A protein surface made largely of loops poses an awkward chemical problem. Its exposed backbone groups and charged side chains are already well served by water, so a binder must replace those partners at the right distance and angle while covering what nonpolar surface there is. The site here, on fatty acid-binding protein 1-like isoform X1 from Lineus longissimus, combines such loops with parts of helices and strands.

Target sequence: MIMSLDQVVGSWEYDTSENVEEYMDDLGLSDEMKEKARQSQPRYEIEHDGTTWTFRAIMGDFKRETKFKLGEAFQTSTIDGREVTSTVRQDGNKLVEEQAHPAFNSTITRWVEGDNLMMTITAKSVMCKVKYRKTD

Starting binder, a minibinder of 81 residues: NLLSLEELEELAKEVYEAYMLQEFEKAKELAAELIKHAKDYLKNAKNPSEKEKKIAKHLLLEGRIYFKKAVEQLKERAKAQ

Co-folded model of the target and the binder:
Amino acid sequence: MIMSLDQVVGSWEYDTSENVEEYMDDLGLSDEMKEKARQSQPRYEIEHDGTTWTFRAIMGDFKRETKFKLGEAFQTSTIDGREVTSTVRQDGNKLVEEQAHPAFNSTITRWVEGDNLMMTITAKSVMCKVKYRKTD
Amino acid sequence: NLLSLEELEELAKEVYEAYMLQEFEKAKELAAELIKHAKDYLKNAKNPSEKEKKIAKHLLLEGRIYFKKAVEQLKERAKAQ
């Protein structure tokens, strides 16, 4: 039973972010791709059935659905298109996704503060922080 | 000439960007180039480390994935006509 994590279940829409420009620069995104990202207004839908989690990311016209079980590795893509092996674990009230690639590793942490879903993406020396507000 | 890992990484980035900008024919062509050059690296690179070989194999995987994705999108576009 994942009782302390039920707060992340729901529908979430982009609100604000910190260091996103520095993060996109570190990824080497073109000016056109950065502008597309700025206009995307990403949303997330998060649910689980007690065992299997489902994350739906909606970014403009693109929709990505990811299913996983805590502690079990799965294949997914980073926001800049790199194929990685991910494992998600619980750390208190946080979901921690570790992403492994032969050339790099990154960590995505998600948790709830009030009516906000907080997310950090840490890779190399750059940390991007994104806040999503709850929609109902 | 043989591309470096850095040049292969840059090509992979170009594949992804073409795909996300919905330039699917370009993405397909770039993915084919990535596949070709990653294979050439694995065959001909001088004394690559085990890590370098893993990276090149992974870039080859990424090329194949995006080639397949681009072809699928071109088929969907053709049905919409």

All structures and binding outcomes here are predictions, with no affinity measurement behind them. Each candidate carries one or more swaps and is compared with the template, the best design so far. Swaps always refer to the binder, and target residues are marked as such.

The first candidate is E17R. On helix 1, E17 hydrogen-bonds to the side chain and backbone of target S30 and rests against target M33. This candidate is predicted to bind more weakly than the template. Arginine keeps the M33 contact but loses the bonds to S30, probably because a hydrogen-bond donor has replaced an acceptor.

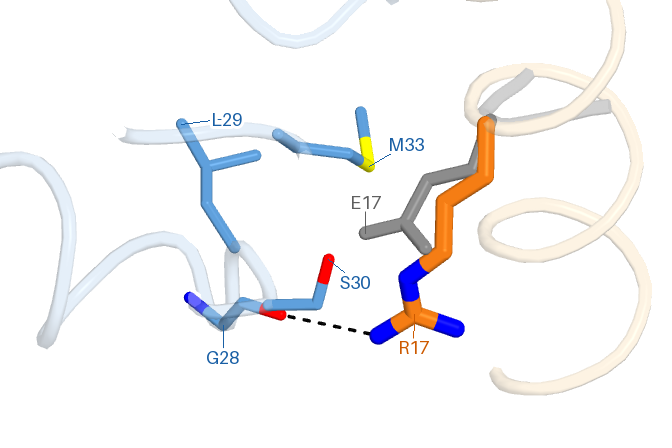
E17R beside target G28, L29, S30 and M33, with the old side chain gray, the new one orange and target residues blue. Dashes in these pictures mark polar contacts in a single prediction; the text counts only contacts that most of the models share.

K51S/K54R/E62M alters helix 3. K51 grazes target P102 and K54 lies against it, while E62 forms a salt bridge with target R82 and hydrogen bonds to target H101 and the backbone of target E83. The prediction is a large reduction in binding. No reliable pose emerges. Methionine cannot reproduce the polar bonds of E62, although the swaps cannot be judged separately.

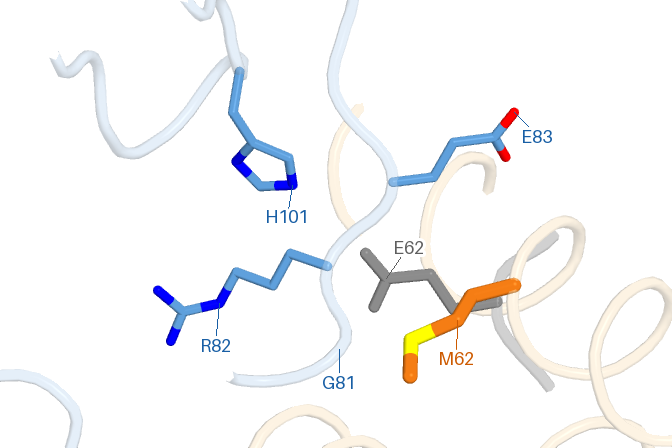
E62M with target G81, R82, E83 and H101.

E17L places a hydrocarbon where glutamate meets target S30 and M33. The swap is expected to leave a weaker binder. Its placement on the target is uncertain, but leucine cannot hydrogen-bond through its side chain, and any nonpolar contact with M33 seems insufficient compensation.

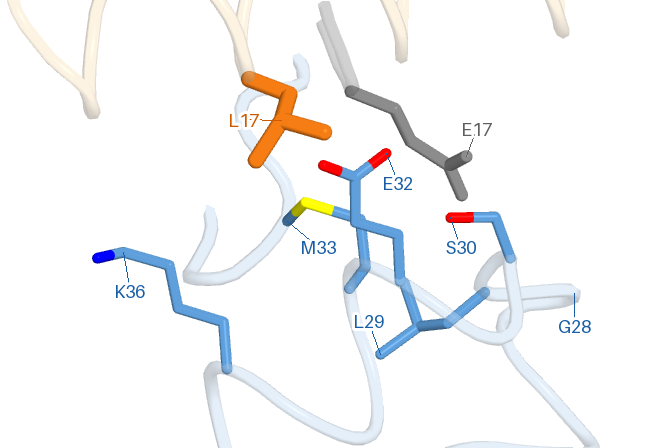
E17L with target G28, L29, S30, E32, M33 and K36.

I55V/L59V/E62R shortens I55, which lies on target P102 and A103, and L59, which brushes target R82. It also reverses the charge of E62, the salt-bridge partner of R82. According to the model, this probably impairs recognition severely. No dependable complex is found. Repulsion between the arginines is a plausible cause, though the smaller valines may contribute.

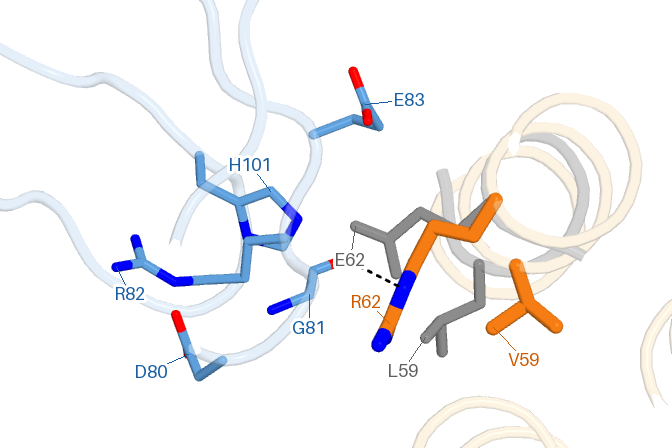
E62R and L59V with target D80, G81, R82, E83 and H101.

E9D/K13R/V15A changes helix 1, where E9 pairs with target R82, K13 leans on target G28, and V15 has no lasting target contact. In this variant, the interaction is predicted to be favoured, and it becomes the template. D9 keeps the salt bridge, R13 only skims target L27, and A15 stays off the interface. Binder E17 gains packing on target S30, and binder H58 on target E83. The helices may seat better, but no individual swap can be credited.

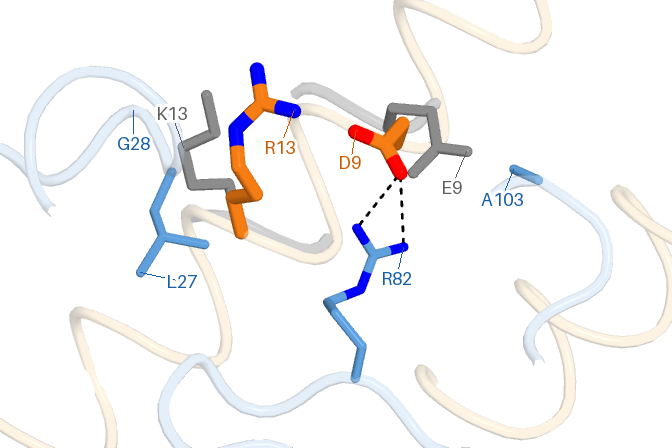
K13R and E9D with target L27, G28, R82 and A103.

L21R replaces a helix 1 leucine that sits against target E32 and M33. The candidate is computed to bind far more weakly. Arginine gains a salt bridge with E32 but gives up M33, and binder E17 packs less against target S30. A solvent-exposed ion pair is apparently poor payment for a nonpolar contact.

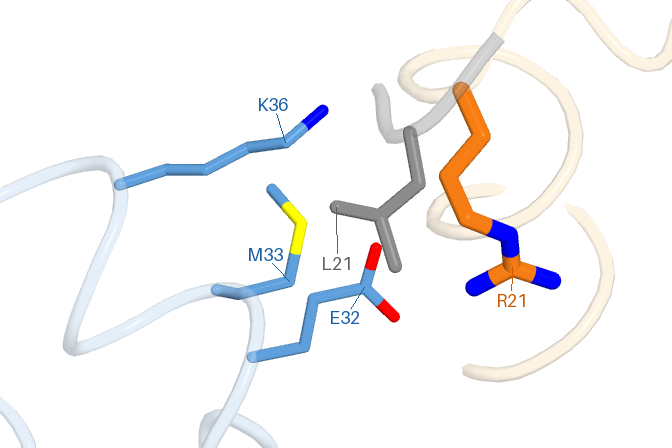
L21R with target E32, M33 and K36.

E23N/E62Q/I65Y neutralizes loop residue E23, which is near the like charge of target E32, and E62, which bonds to target R82, E83 and H101. It also enlarges I65, which rests on E83. Predicted binding falls sharply, and the binder finds no convincing position. Any relief of repulsion at E32 may be outweighed by the lost charge at 62 or the bulk at 65.

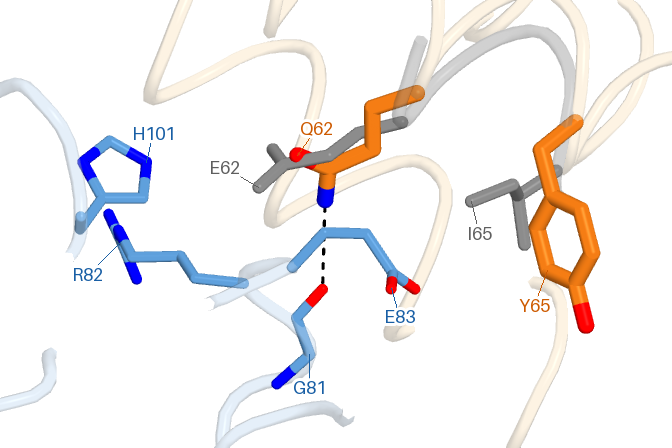
E62Q and I65Y with target G81, R82, E83 and H101.

In A12E/Y16Q/L21V, the original A12 just reaches target R82, Y16 bonds to the backbone of target I79 and covers target D80 and G81, and L21 meets target E32 and M33. These swaps should, by prediction, leave a much weaker binder. There is no trustworthy pose to inspect. Shrinking the side chains at 16 and 21 may remove too much contact surface, though E12 could also be responsible.

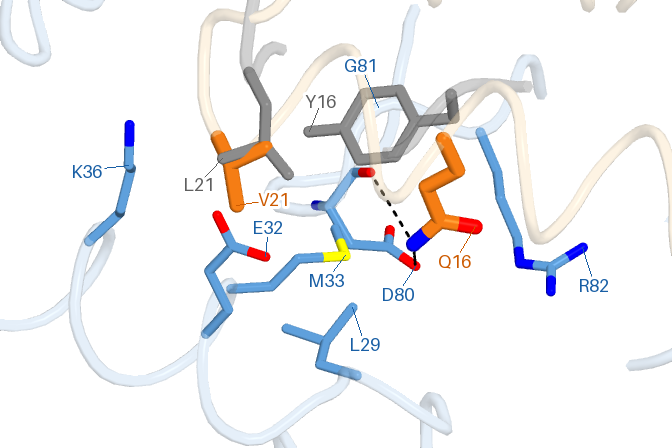
Y16Q and L21V with target L29, E32, M33, K36, D80, G81 and R82.

E17R is now tried on the template carrying E9D/K13R/V15A, where glutamate bonds to target S30 and packs against it and target M33. The model indicates that recognition is probably much impaired. R17 finds the backbone of target G28, and binder R13 that of target L27, but these new hydrogen bonds do not appear to substitute for those to S30.

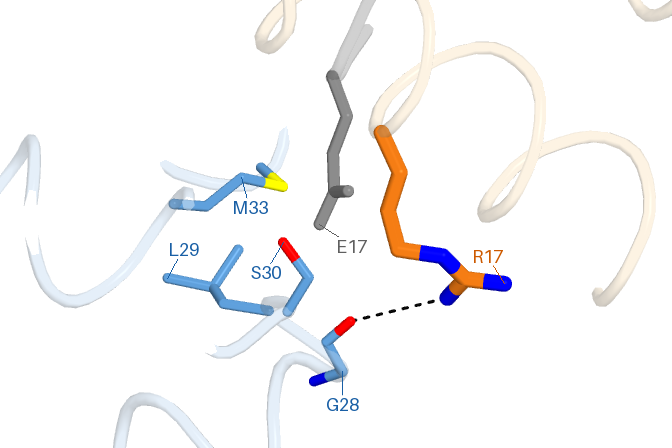
E17R with target G28, L29, S30 and M33.

E62D keeps the charge but removes a methylene from the side chain that engages target R82, E83 and H101. With this swap, the modelled interaction is strongly disfavoured. Aspartate makes only faint contact with E83, and the salt bridge and hydrogen bonds disappear. This isolated change suggests that position 62 needs reach, and that negative charge alone is insufficient.

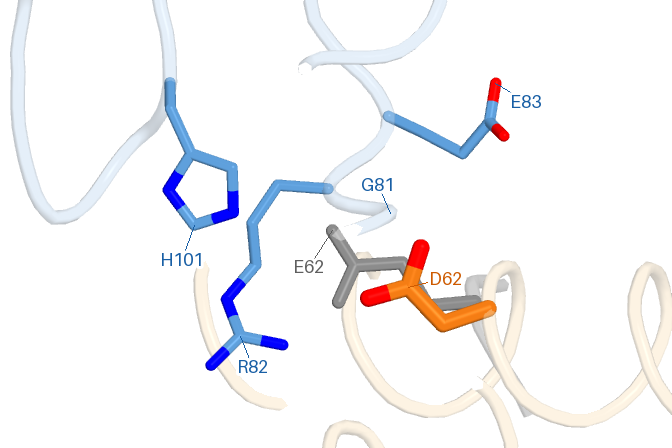
E62D with target G81, R82, E83 and H101.

D9L removes the helix 1 carboxylate paired with target R82. This candidate is predicted to bind less strongly than the template. A backbone hydrogen bond to R82 replaces the salt bridge, and binder H58 loses its packing on target E83. Since both glutamate and aspartate form the bridge, charge seems to matter more here than length.

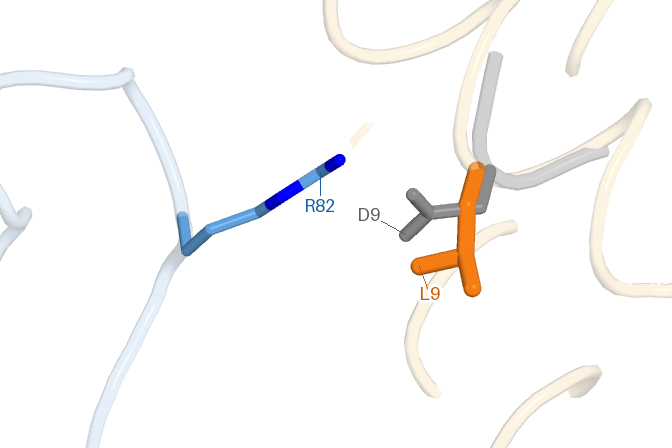
D9L with target R82.

I65R puts a positive charge on helix 3, where isoleucine lies against target E83. The calculation calls for reduced binding. Arginine keeps that contact and adds a salt bridge to E83, while binder I55 loses touch with target A103. The contacts do not fully explain the loss, though the helix may shift to accommodate the longer side chain.

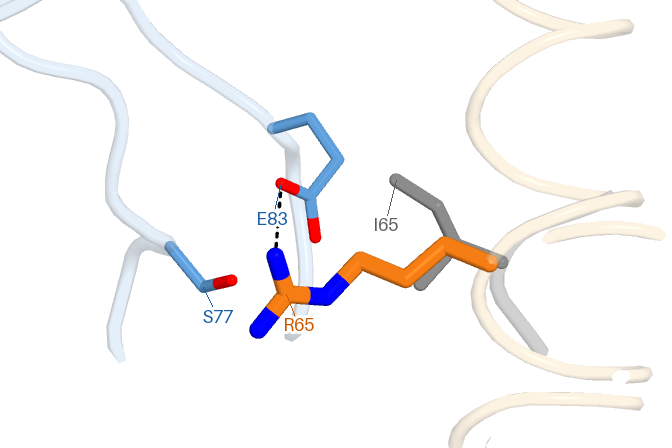
I65R with target S77 and E83.

Y16R replaces the tyrosine that bonds to the backbone of target I79 and lies across target D80 and G81. The swap is expected to give a stronger binder, and it joins the template. R16 forms a salt bridge and a backbone hydrogen bond with D80 and packs along target G81 and R82, while binder M20 moves from target F62 to D80. A long side chain ending in hydrogen-bond donors apparently suits this turn, despite the nearby positive charge of R82.

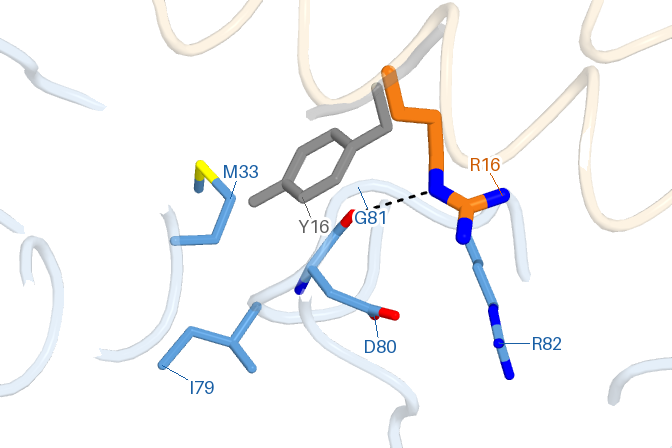
Y16R with target M33, I79, D80, G81 and R82.

E17S substitutes a small polar residue for the glutamate that bonds to target S30 and touches target M33. In the model, this probably impairs recognition. Serine scarcely contacts M33 and makes no bond to S30. Its hydroxyl can accept a hydrogen bond, but presumably sits too far away.

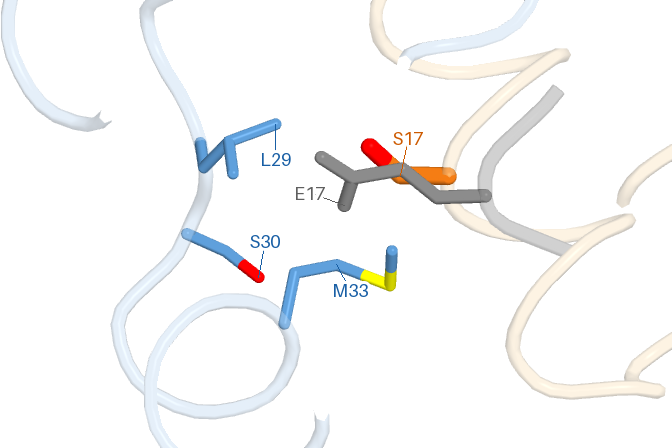
E17S with target L29, S30 and M33.

I55L moves the branch point of the side chain resting on target P102 and A103. The predicted interaction is essentially unaffected, and the template stays as it is. Leucine only brushes target H101 and P102, which suggests that this position tolerates some variation in nonpolar shape.

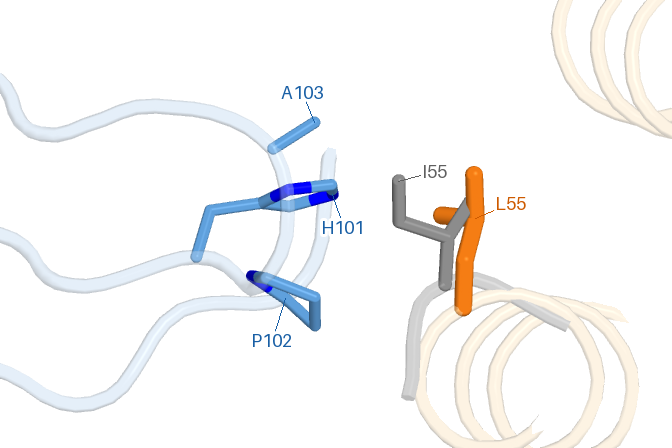
I55L with target H101, P102 and A103.

L5A/Q22E/I55L combines that swap, at the contact with target P102 and A103, with changes to L5 on helix 1 and Q22 in a loop, neither of which steadily touches the target. This candidate is predicted to bind more strongly and becomes the template. L55 now packs on P102 and A103, E22 lightly touches target K36, and A5 remains off the interface. Binder E62 gains a hydrogen bond to target H101, while binder R16 loses its salt bridge with target D80. Because I55L alone is neutral, the gain probably involves the other swaps or the combination.

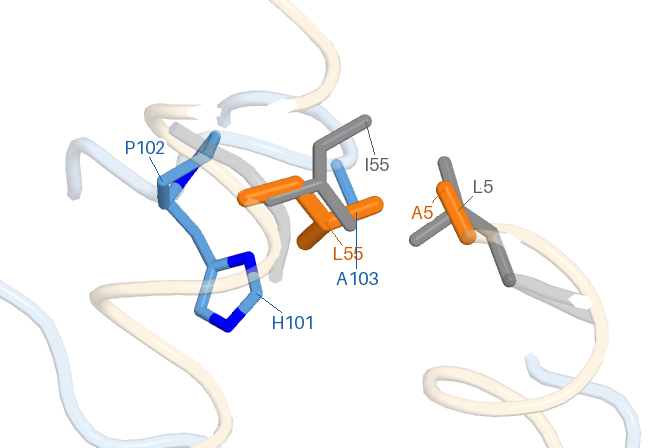
I55L and L5A with target H101, P102 and A103.

That candidate is the best overall, carrying L5A/E9D/K13R/V15A/Y16R/Q22E/I55L. It is predicted to bind far better than the starting design, with a confidently modelled interface.

Final binder: NLLSAEELDELAREAREAYMLEEFEKAKELAAELIKHAKDYLKNAKNPSEKEKKLAKHLLLEGRIYFKKAVEQLKERAKAQ

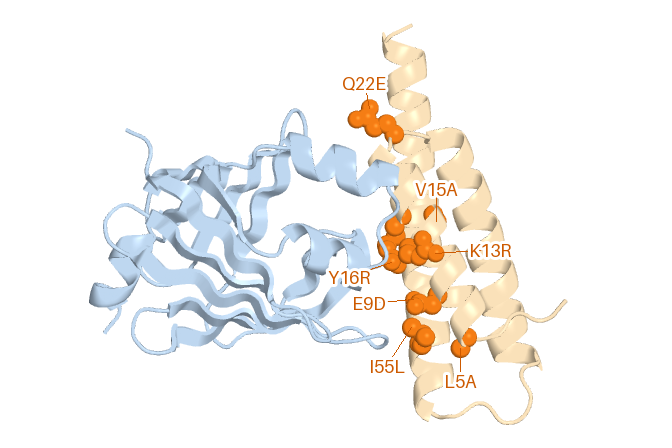
The whole final complex, with the target pale blue, the binder pale orange and side chains that differ from the start as orange spheres.

The predictions favor a binder that holds this site through two well-placed glutamates. E17 bonds to target S30, and E62 reaches target H101 and the backbone of target E83. Between them, arginine at 16 bonds to the backbone of target D80, and Y66 to that of target G81. An acid at 9 is preferred to leucine, although its bridge to target R82 is not a steady feature of the final interface.

Nonpolar contact comes from M20 and L21 on target M33, leucine or isoleucine at 55 beside target P102, and I65 against target E83, with K54 and H58 also covering P102. The predictions argue against shortening either key glutamate, removing or reversing its charge, or trading the nonpolar side chains at 21 and 65 for arginine merely to gain a salt bridge.